Substitutions in a minibinder against a fatty acid kinase subunit A-like domain

The binder covers a mixed surface on its target: an exposed strand edge, a largely hydrophobic helix beside it, and a stretch of sheet and loop bearing both greasy and acidic side chains. The target is the fatty acid kinase subunit A-like C-terminal domain-containing protein from Calditerricola satsumensis. Every structure and outcome here is computed, so each is a prediction of binding with no measurement behind it.

Target sequence: MLAAQQAATLVDVPTVVVATRSIPQGLAAMVAFDPDRSLDENRTAMLDAAAAVKTGLVTTAVRDSVSGGVAIRQGDYLGIAEGAIVAAGSELLSIVRRLMEALIDPDASLVTVLAGAGVDDQTVEDVVSAIAAAWPELEVEAHRGGQPVYSFIFSVE

Starting binder, 80 residues: RKKKKRKLRRKALELLLKAIEEEGLDDDDVEIIFIIHKVKGKLKLSFVLIEKGDKDKSRPISVEAEIEEDDDDDYTITIN

Backbone model:
């Protein structure tokens, strides 16, 4: 952030900066960019697009704990919706289901799945199929994200 | 058209993931900062990848958004 803003102030041309906090938000912002709009219109559209994306994460618990009233055991899958743990348990597809229920609203049209480095192709297919079966009107796209910590990164838009 | 927007989105995602890999970053550990310049009447989009928790490791990656909208709203994205 700061370095990019400093570079922008040193350039003798009209410049705007749009900060996003994750790949799904950045992607939405990038897609919203329109070279036929003004700088200010682009800044607004890109920020709005990033803000409209709901992000979900699946990882595994490294210790026993309780968070937000959810009991967690070491080794459990954790479903995290917008920074809050919404599900914990040993069954991945159950966690994904609960996570998607927290993220998907009636206006949703697309779910993007980024599969982590440690997740095999069959597990990715199982997750994609479970989402598609439960929400048949949504488009589901899956990609290899390669992330080492989160088993899955989901975006809903 | 939603179908063409989905194609652009897929291309943009592949570009972002490649840039993150080439910089040696993890995609669960990055923030993306876009910079838009207006140069000679045209807008140029570029982005900087920042590792979460260490803002001194940023490296700008320029994406030339040479937007040629045909009847199907397609875009061309070029990395230098």
């Amino acid at each position: 952030m700061l370095a990019a803003q400093q570079a922008a102030t040193l350039v003798d041309v009209p410049t705007v900066v749009v900060a996003t906090r994750s790949i799904p938000q950045g992607l939405a912002a990038m897609v919203a960019f329109d070279p036929d709009r003004s700088l200010d219109e682009n800044r607004t559209a890109m920020l709005d697009a990033a803000a409209a994306v709901k992000t979900g994460l699946v990882t595994t618990a490294v210790r026993d704990s309780v968070s937000g009233g959810v009991a967690i055991r070491q080794g459990d899958y954790l479903g995290i919706a917008e920074g809050a743990i919404v599900a914990a348990g040993s069954e991945l597809l159950s966690i994904v289901r609960r996570l998607m229920e927290a993220l998907i609203d009636p206006d949703a049209s697309l779910v993007t799945v980024l599969a982590g480095a440690g997740v095999d192709d069959q597990t990715v297919e199982d997750v994609v199929s479970a989402i598609a079966a439960a929400w048949p009107e949504l488009e589901v796209e899956a990609h290899r994200g390669g992330q080492p910590v989160y088993s899955f990164i989901f975006s809903v838009e | 058209r939603k179908k063409k927007k989905r194609k652009l989105r897929r291309k943009a995602l592949e570009l972002l993931l490649k840039a993150i890999e080439e910089e040696g970053l993890d995609d669960d550990d990055v923030e993306i900062i876009f910079i838009i310049h207006k140069v000679k009447g045209k807008l140029k989009l570029s982005f900087v990848l920042i590792e979460k928790g260490d803002k001194d490791k940023s490296r700008p990656i320029s994406v030339e958004a040479e937007i040629e909208e045909d009847d199907d709203d397609d875009y061309t994205i070029t990395i230098n």

In the starting model, the binder's first strand pairs with the target's backbone from P14 to T20, while its helix lies across target L27, M30 and V31 and reaches E139 and E141. Each mutant is built on, and compared with, the working design, meaning the best so far. Substitutions are always in the binder.

1. K38->M makes no real difference to the calculation. At this end of the paired strand, methionine keeps the backbone hydrogen bond to target P14 and leans on that proline, where lysine touched target L39. The exchange looks even, and K38 stays.

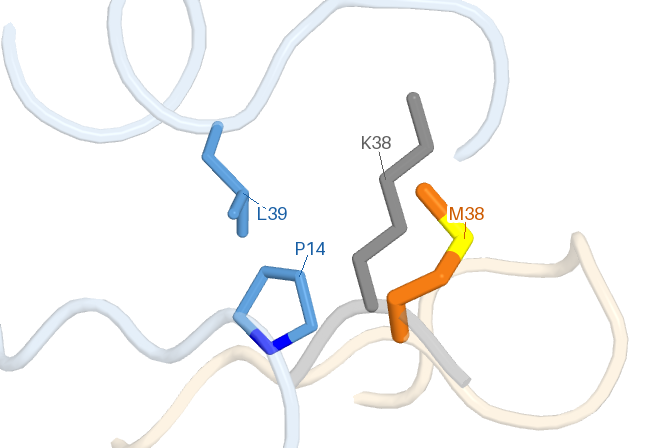
K38->M near target P14 and L39, with the old side chain gray, the new one orange and target residues blue. Throughout, dashed lines are the polar contacts of just the one model drawn; only those that persist from model to model count as bonds in the text.

2. I33->Y comes out about level. Isoleucine, on the same strand, rests against target M1 and A19. Tyrosine keeps both, reaches A4 and hydrogen bonds to the M1 backbone. There is evidently room for a ring, but no predicted gain, so it is not kept.

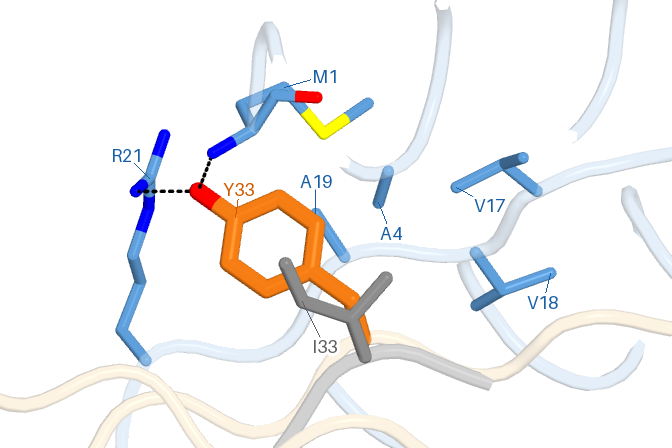
I33->Y with target M1, A4 and A19.

3. L16->F + V30->W + K38->E + A65->M is disfavored by the calculation. In the helix, F16 adds target G26 to leucine's contacts with L27 and M30. On the strands, W30 loses target I23 and only grazes R21, E38 keeps lysine's contacts, and M65 shifts from target F33 to M30. The added bulk may fit poorly, but no single substitution can be blamed.

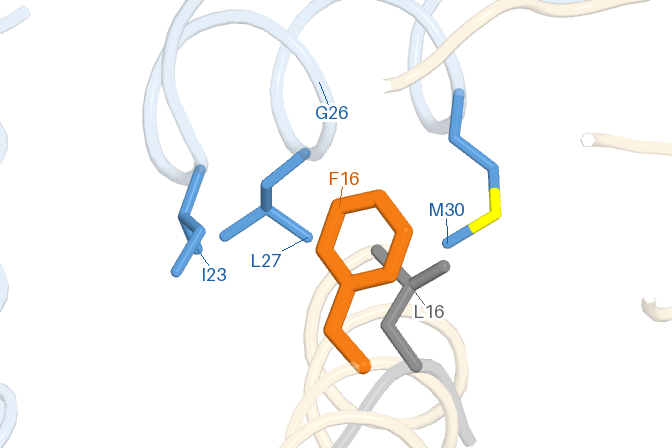
L16->F with target I23, G26, L27 and M30.

4. The calculation disfavors L13->N. This helix leucine sits against target L27, L114 and H143. Asparagine loses L114, and nearby binder R9 loses its contact with target L27 and its hydrogen bond to T112. A polar amide probably suits this greasy patch badly, and new contacts elsewhere do not compensate.

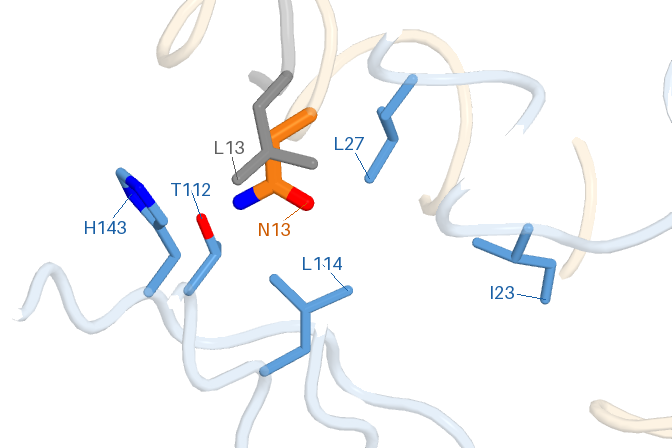
L13->N with target L27, T112, L114 and H143.

5. I36->H is strongly disfavored. Isoleucine nestles among target V16, F33, L39 and M46, with its backbone hydrogen bonded to V16. Histidine trades M46 for N42, and the backbone bonds from binder 36 to target V16 and from binder K38 to target P14 both disappear. A polar ring in this hydrophobic pocket seems to pry open the end of the strand pairing.

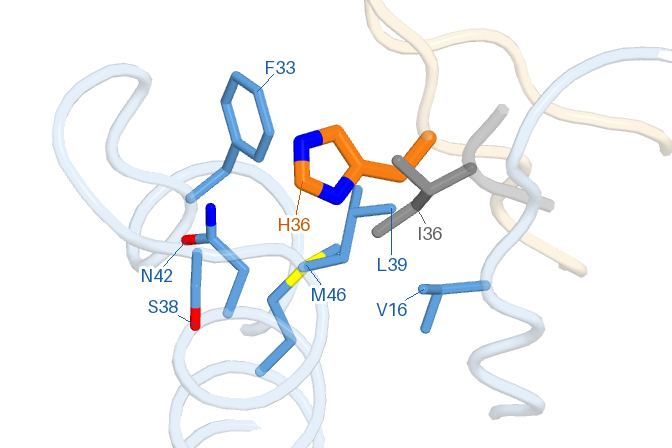
I36->H among target V16, F33, L39, N42 and M46.

6. K38->E, this time alone, leaves the prediction about where it was. Glutamate loses the backbone bond to target P14 and the contact with L39, merely brushing V13 and P14. With lysine, methionine and glutamate all comparable, this side chain appears to matter little, and the loss in mutant 3 more likely involves the other substitutions.

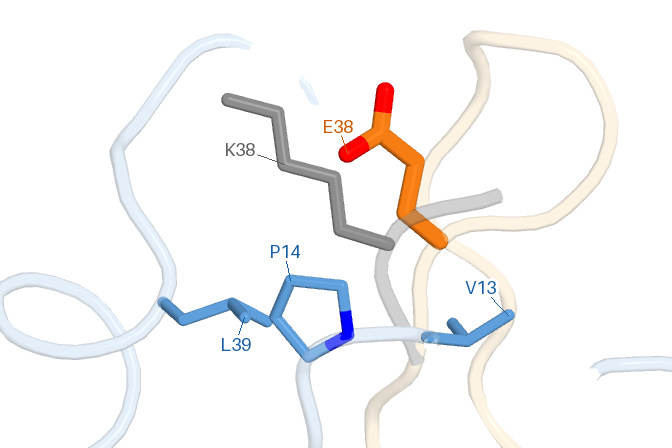
K38->E beside target V13, P14 and L39.

7. L8->I is neither favored nor disfavored. Leucine touches target V31 from the binder's helix, whereas isoleucine finds no lasting partner. That contact looks dispensable, though L8 remains in the working design.

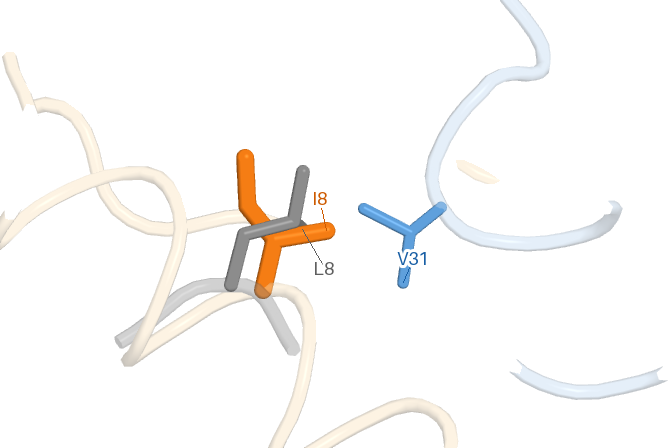
L8->I next to target V31.

8. For F34->Y, the calculation shows no preference. The phenylalanine ring lies among target T20, G26, A29, M30 and M46, and its backbone pairs with V18. Tyrosine preserves all of this and adds a hydrogen bond to the G26 backbone. That bond may only repay the cost of taking a hydroxyl out of water. F34 stays.

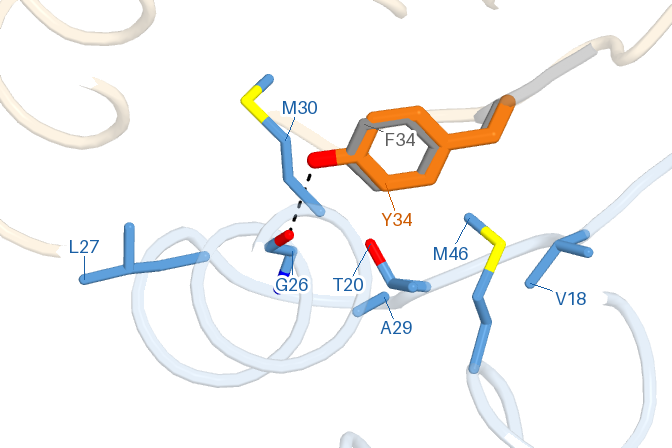
F34->Y among target V18, T20, G26, A29, M30 and M46.

9. D28->E is essentially a tie. The loop aspartate touches target Y150, while the longer glutamate runs along Q147 to Y150 and hydrogen bonds to the backbone of V149 and Y150. Binder D27 meanwhile loses target I23. The richer contacts bring no predicted benefit, and the starting sequence remains the working design.

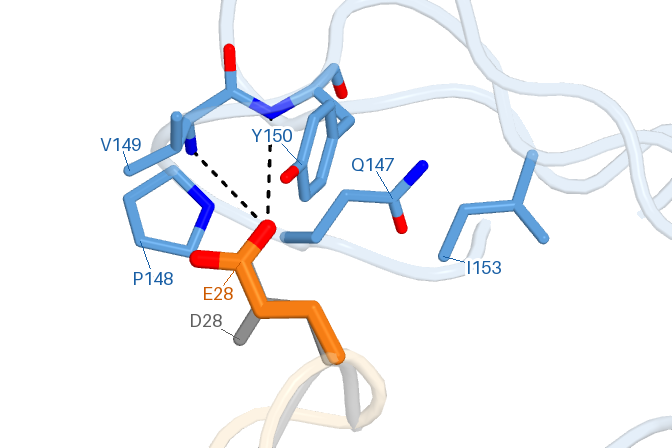
D28->E with target Q147, P148, V149 and Y150.

10. R6->N + I32->W + I33->F + L43->H is heavily disfavored by the calculation. The binder can no longer be placed reliably, so there are no new contacts to read. Originally R6 forms a salt bridge with target E139, I32 pairs with T20 and touches I23, I33 meets M1 and A19, and L43 covers target F33, P35 and L39. Tyrosine was tolerated at binder 33, making phenylalanine a less likely culprit, but the cause is unresolved.

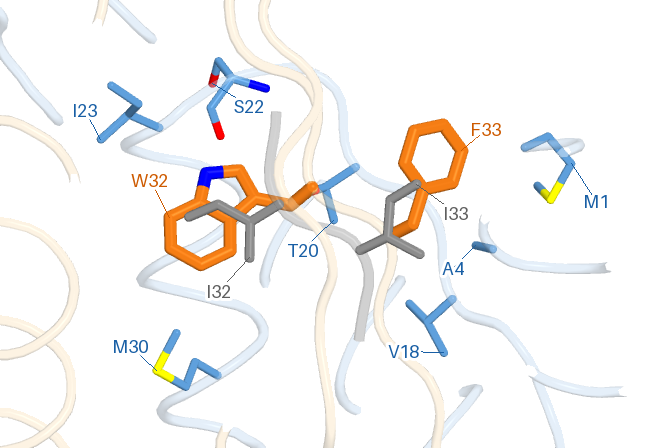
I32->W + I33->F with target M1, A4, T20 and I23.

11. I67->M has no appreciable effect on the outcome. On the binder's third strand, isoleucine touches target P35 and methionine touches target F33 instead. One hydrophobic contact replaces another, and I67 is retained.

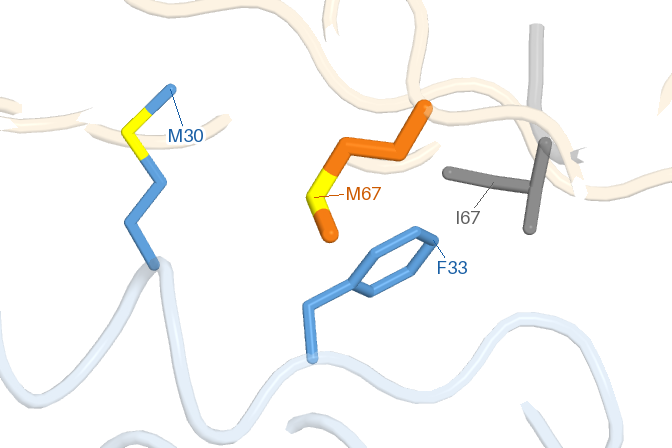
I67->M near target M30 and F33, with the old binder laid onto the new pose.

12. The calculation is indifferent to I77->L. Isoleucine on the fourth strand contacts target M30; leucine only skims it, and binder L15 loses M30 too. These contacts appear peripheral, and the substitution is left behind.

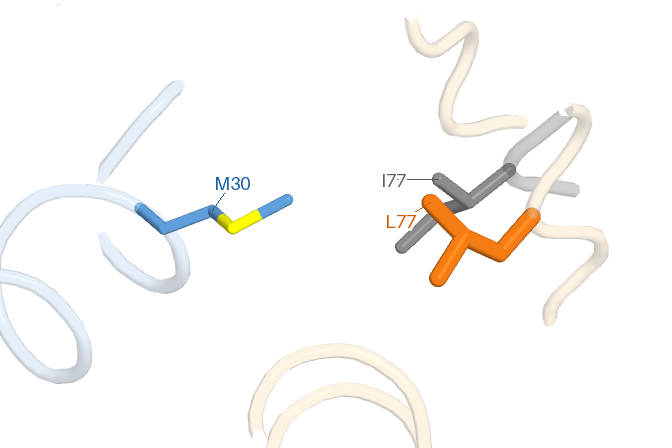
I77->L beside target M30.

13. I32->L is favored by the calculation. Both residues hold the backbone hydrogen bonds to target T20, but the side chain moves from target I23 to G26. Glycine leaves space on a helix surface, and leucine, branching farther from the backbone, may fill it better. The binder's helix contacts shift too: L8 gains target M30 and E14 and L17 gain H143, while R10 loses H143, L13 loses L114 and L15 loses M30. L32 enters the working design.

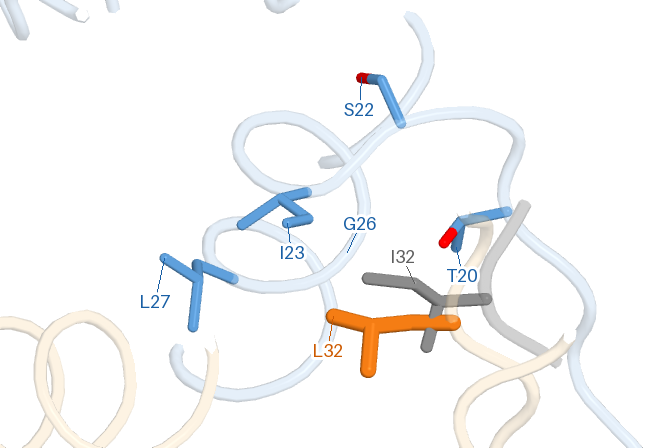
I32->L with target T20, I23 and G26.

14. R9->F + L13->F + D26->E + E69->P is disfavored by a wide margin. R9 forms salt bridges with target E141 and E157 and a hydrogen bond to T112, none of which phenylalanine can supply. F13 leaves target H143 and reaches I23, L114 and G145, E26 withdraws from G146 and Q147, and P69 settles against P35. Losing the arginine's network is a plausible cause, though it is not isolated.

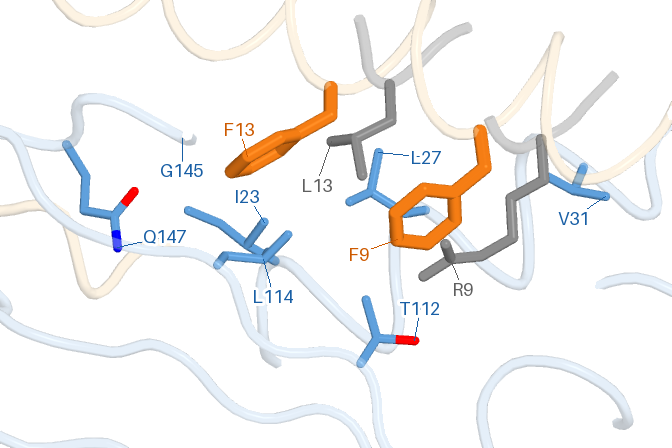
R9->F + L13->F with target I23, L27, V31, T112 and L114.

15. The calculation disfavors R10->L + L17->F + D27->N + I35->R. L10 gives up a salt bridge to target E141 for contact with H143, and F17 moves from H143 to I23, L114 and G145. In the loop, N27 still hydrogen bonds to target G145 but trades L114 for Q147, while R35 on the strand leans on T15. Binder R6 also loses contact with target L110 and E139. A weaker hold on the acidic patch could explain the result, but the substitutions cannot be separated.

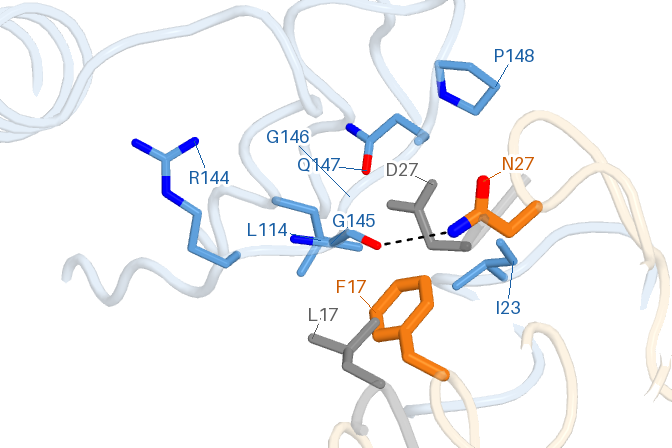
D27->N + L17->F with target I23, L114, G145 and Q147.

16. R6->H + D27->V + E31->Q + H37->K is favored. H6 replaces the salt bridge to target E139 with a hydrogen bond. V27 gives up a backbone bond to target G145 but adds I23 and Q147 to its contacts with L114 and G145, putting a hydrophobic group where a charge sat. Q31 stays against target R21 and gains a hydrogen bond to the T20 backbone. K37 lies along target V13 and T15, where histidine hydrogen bonded to T15. Any of these could contribute, and they join the working design together.

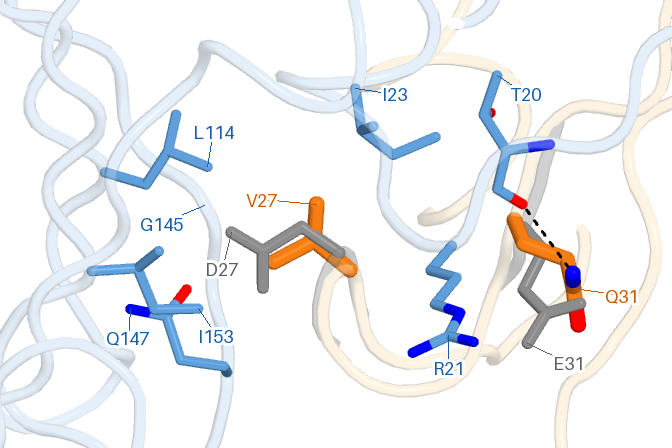
D27->V + E31->Q with target T20, R21, I23, L114, G145 and Q147.

17. V39->Q draws no preference from the calculation. Valine, late in the first strand, has no consistent target partner. Glutamine reaches target V13, but binder K38 loses its side-chain contact with P14. The working design keeps V39.

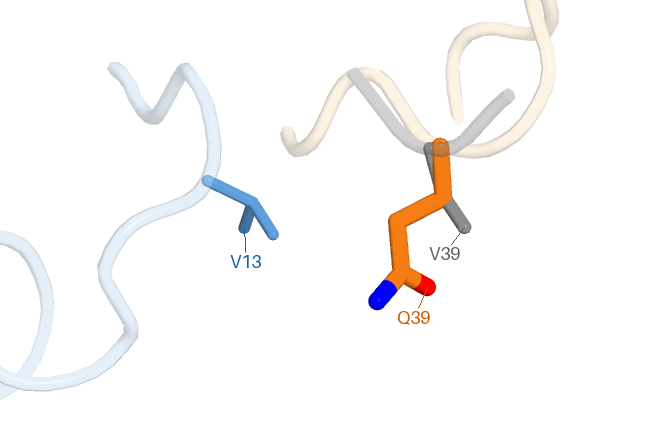
V39->Q near target V13.

The best design overall is mutant 16, carrying R6->H + D27->V + E31->Q + I32->L + H37->K. It is favored over the start, and its interface is predicted with confidence.

Final sequence: RKKKKHKLRRKALELLLKAIEEEGLDVDDVQLIFIIKKVKGKLKLSFVLIEKGDKDKSRPISVEAEIEEDDDDDYTITIN

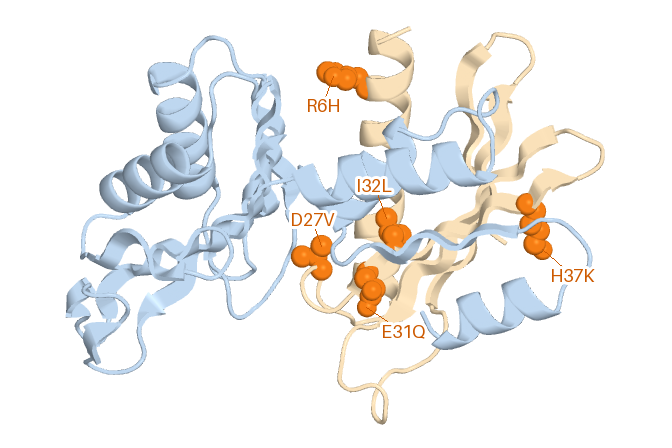
The whole final complex, with the target pale blue, the binder pale orange and side chains that differ from the start as orange spheres.

Against this target, the predictions favor a binder strand that pairs with V16, V18 and T20 and lays hydrophobic side chains alongside. That means leucine at binder 32 against target G26, phenylalanine or tyrosine at 34 near target M30 and M46, and isoleucine at 36 by target F33 and L39. On the binder's helix, they favor leucine at 13 against target L27 and, less certainly, arginines at 9 and 10 facing the acidic patch of target E139, E141 and E157. Valine at binder 27 seems to suit target I23 and L114, though it appears only in combination.

The clearest things to avoid are polar replacements like histidine at binder 36 or asparagine at 13. Mutants with tryptophan at 30 or 32 also fare poorly, with the blame uncertain. Binder positions 8, 28, 33, 38, 39, 67 and 77 tolerate the single substitutions tried, and extra contacts there do not by themselves improve predicted binding.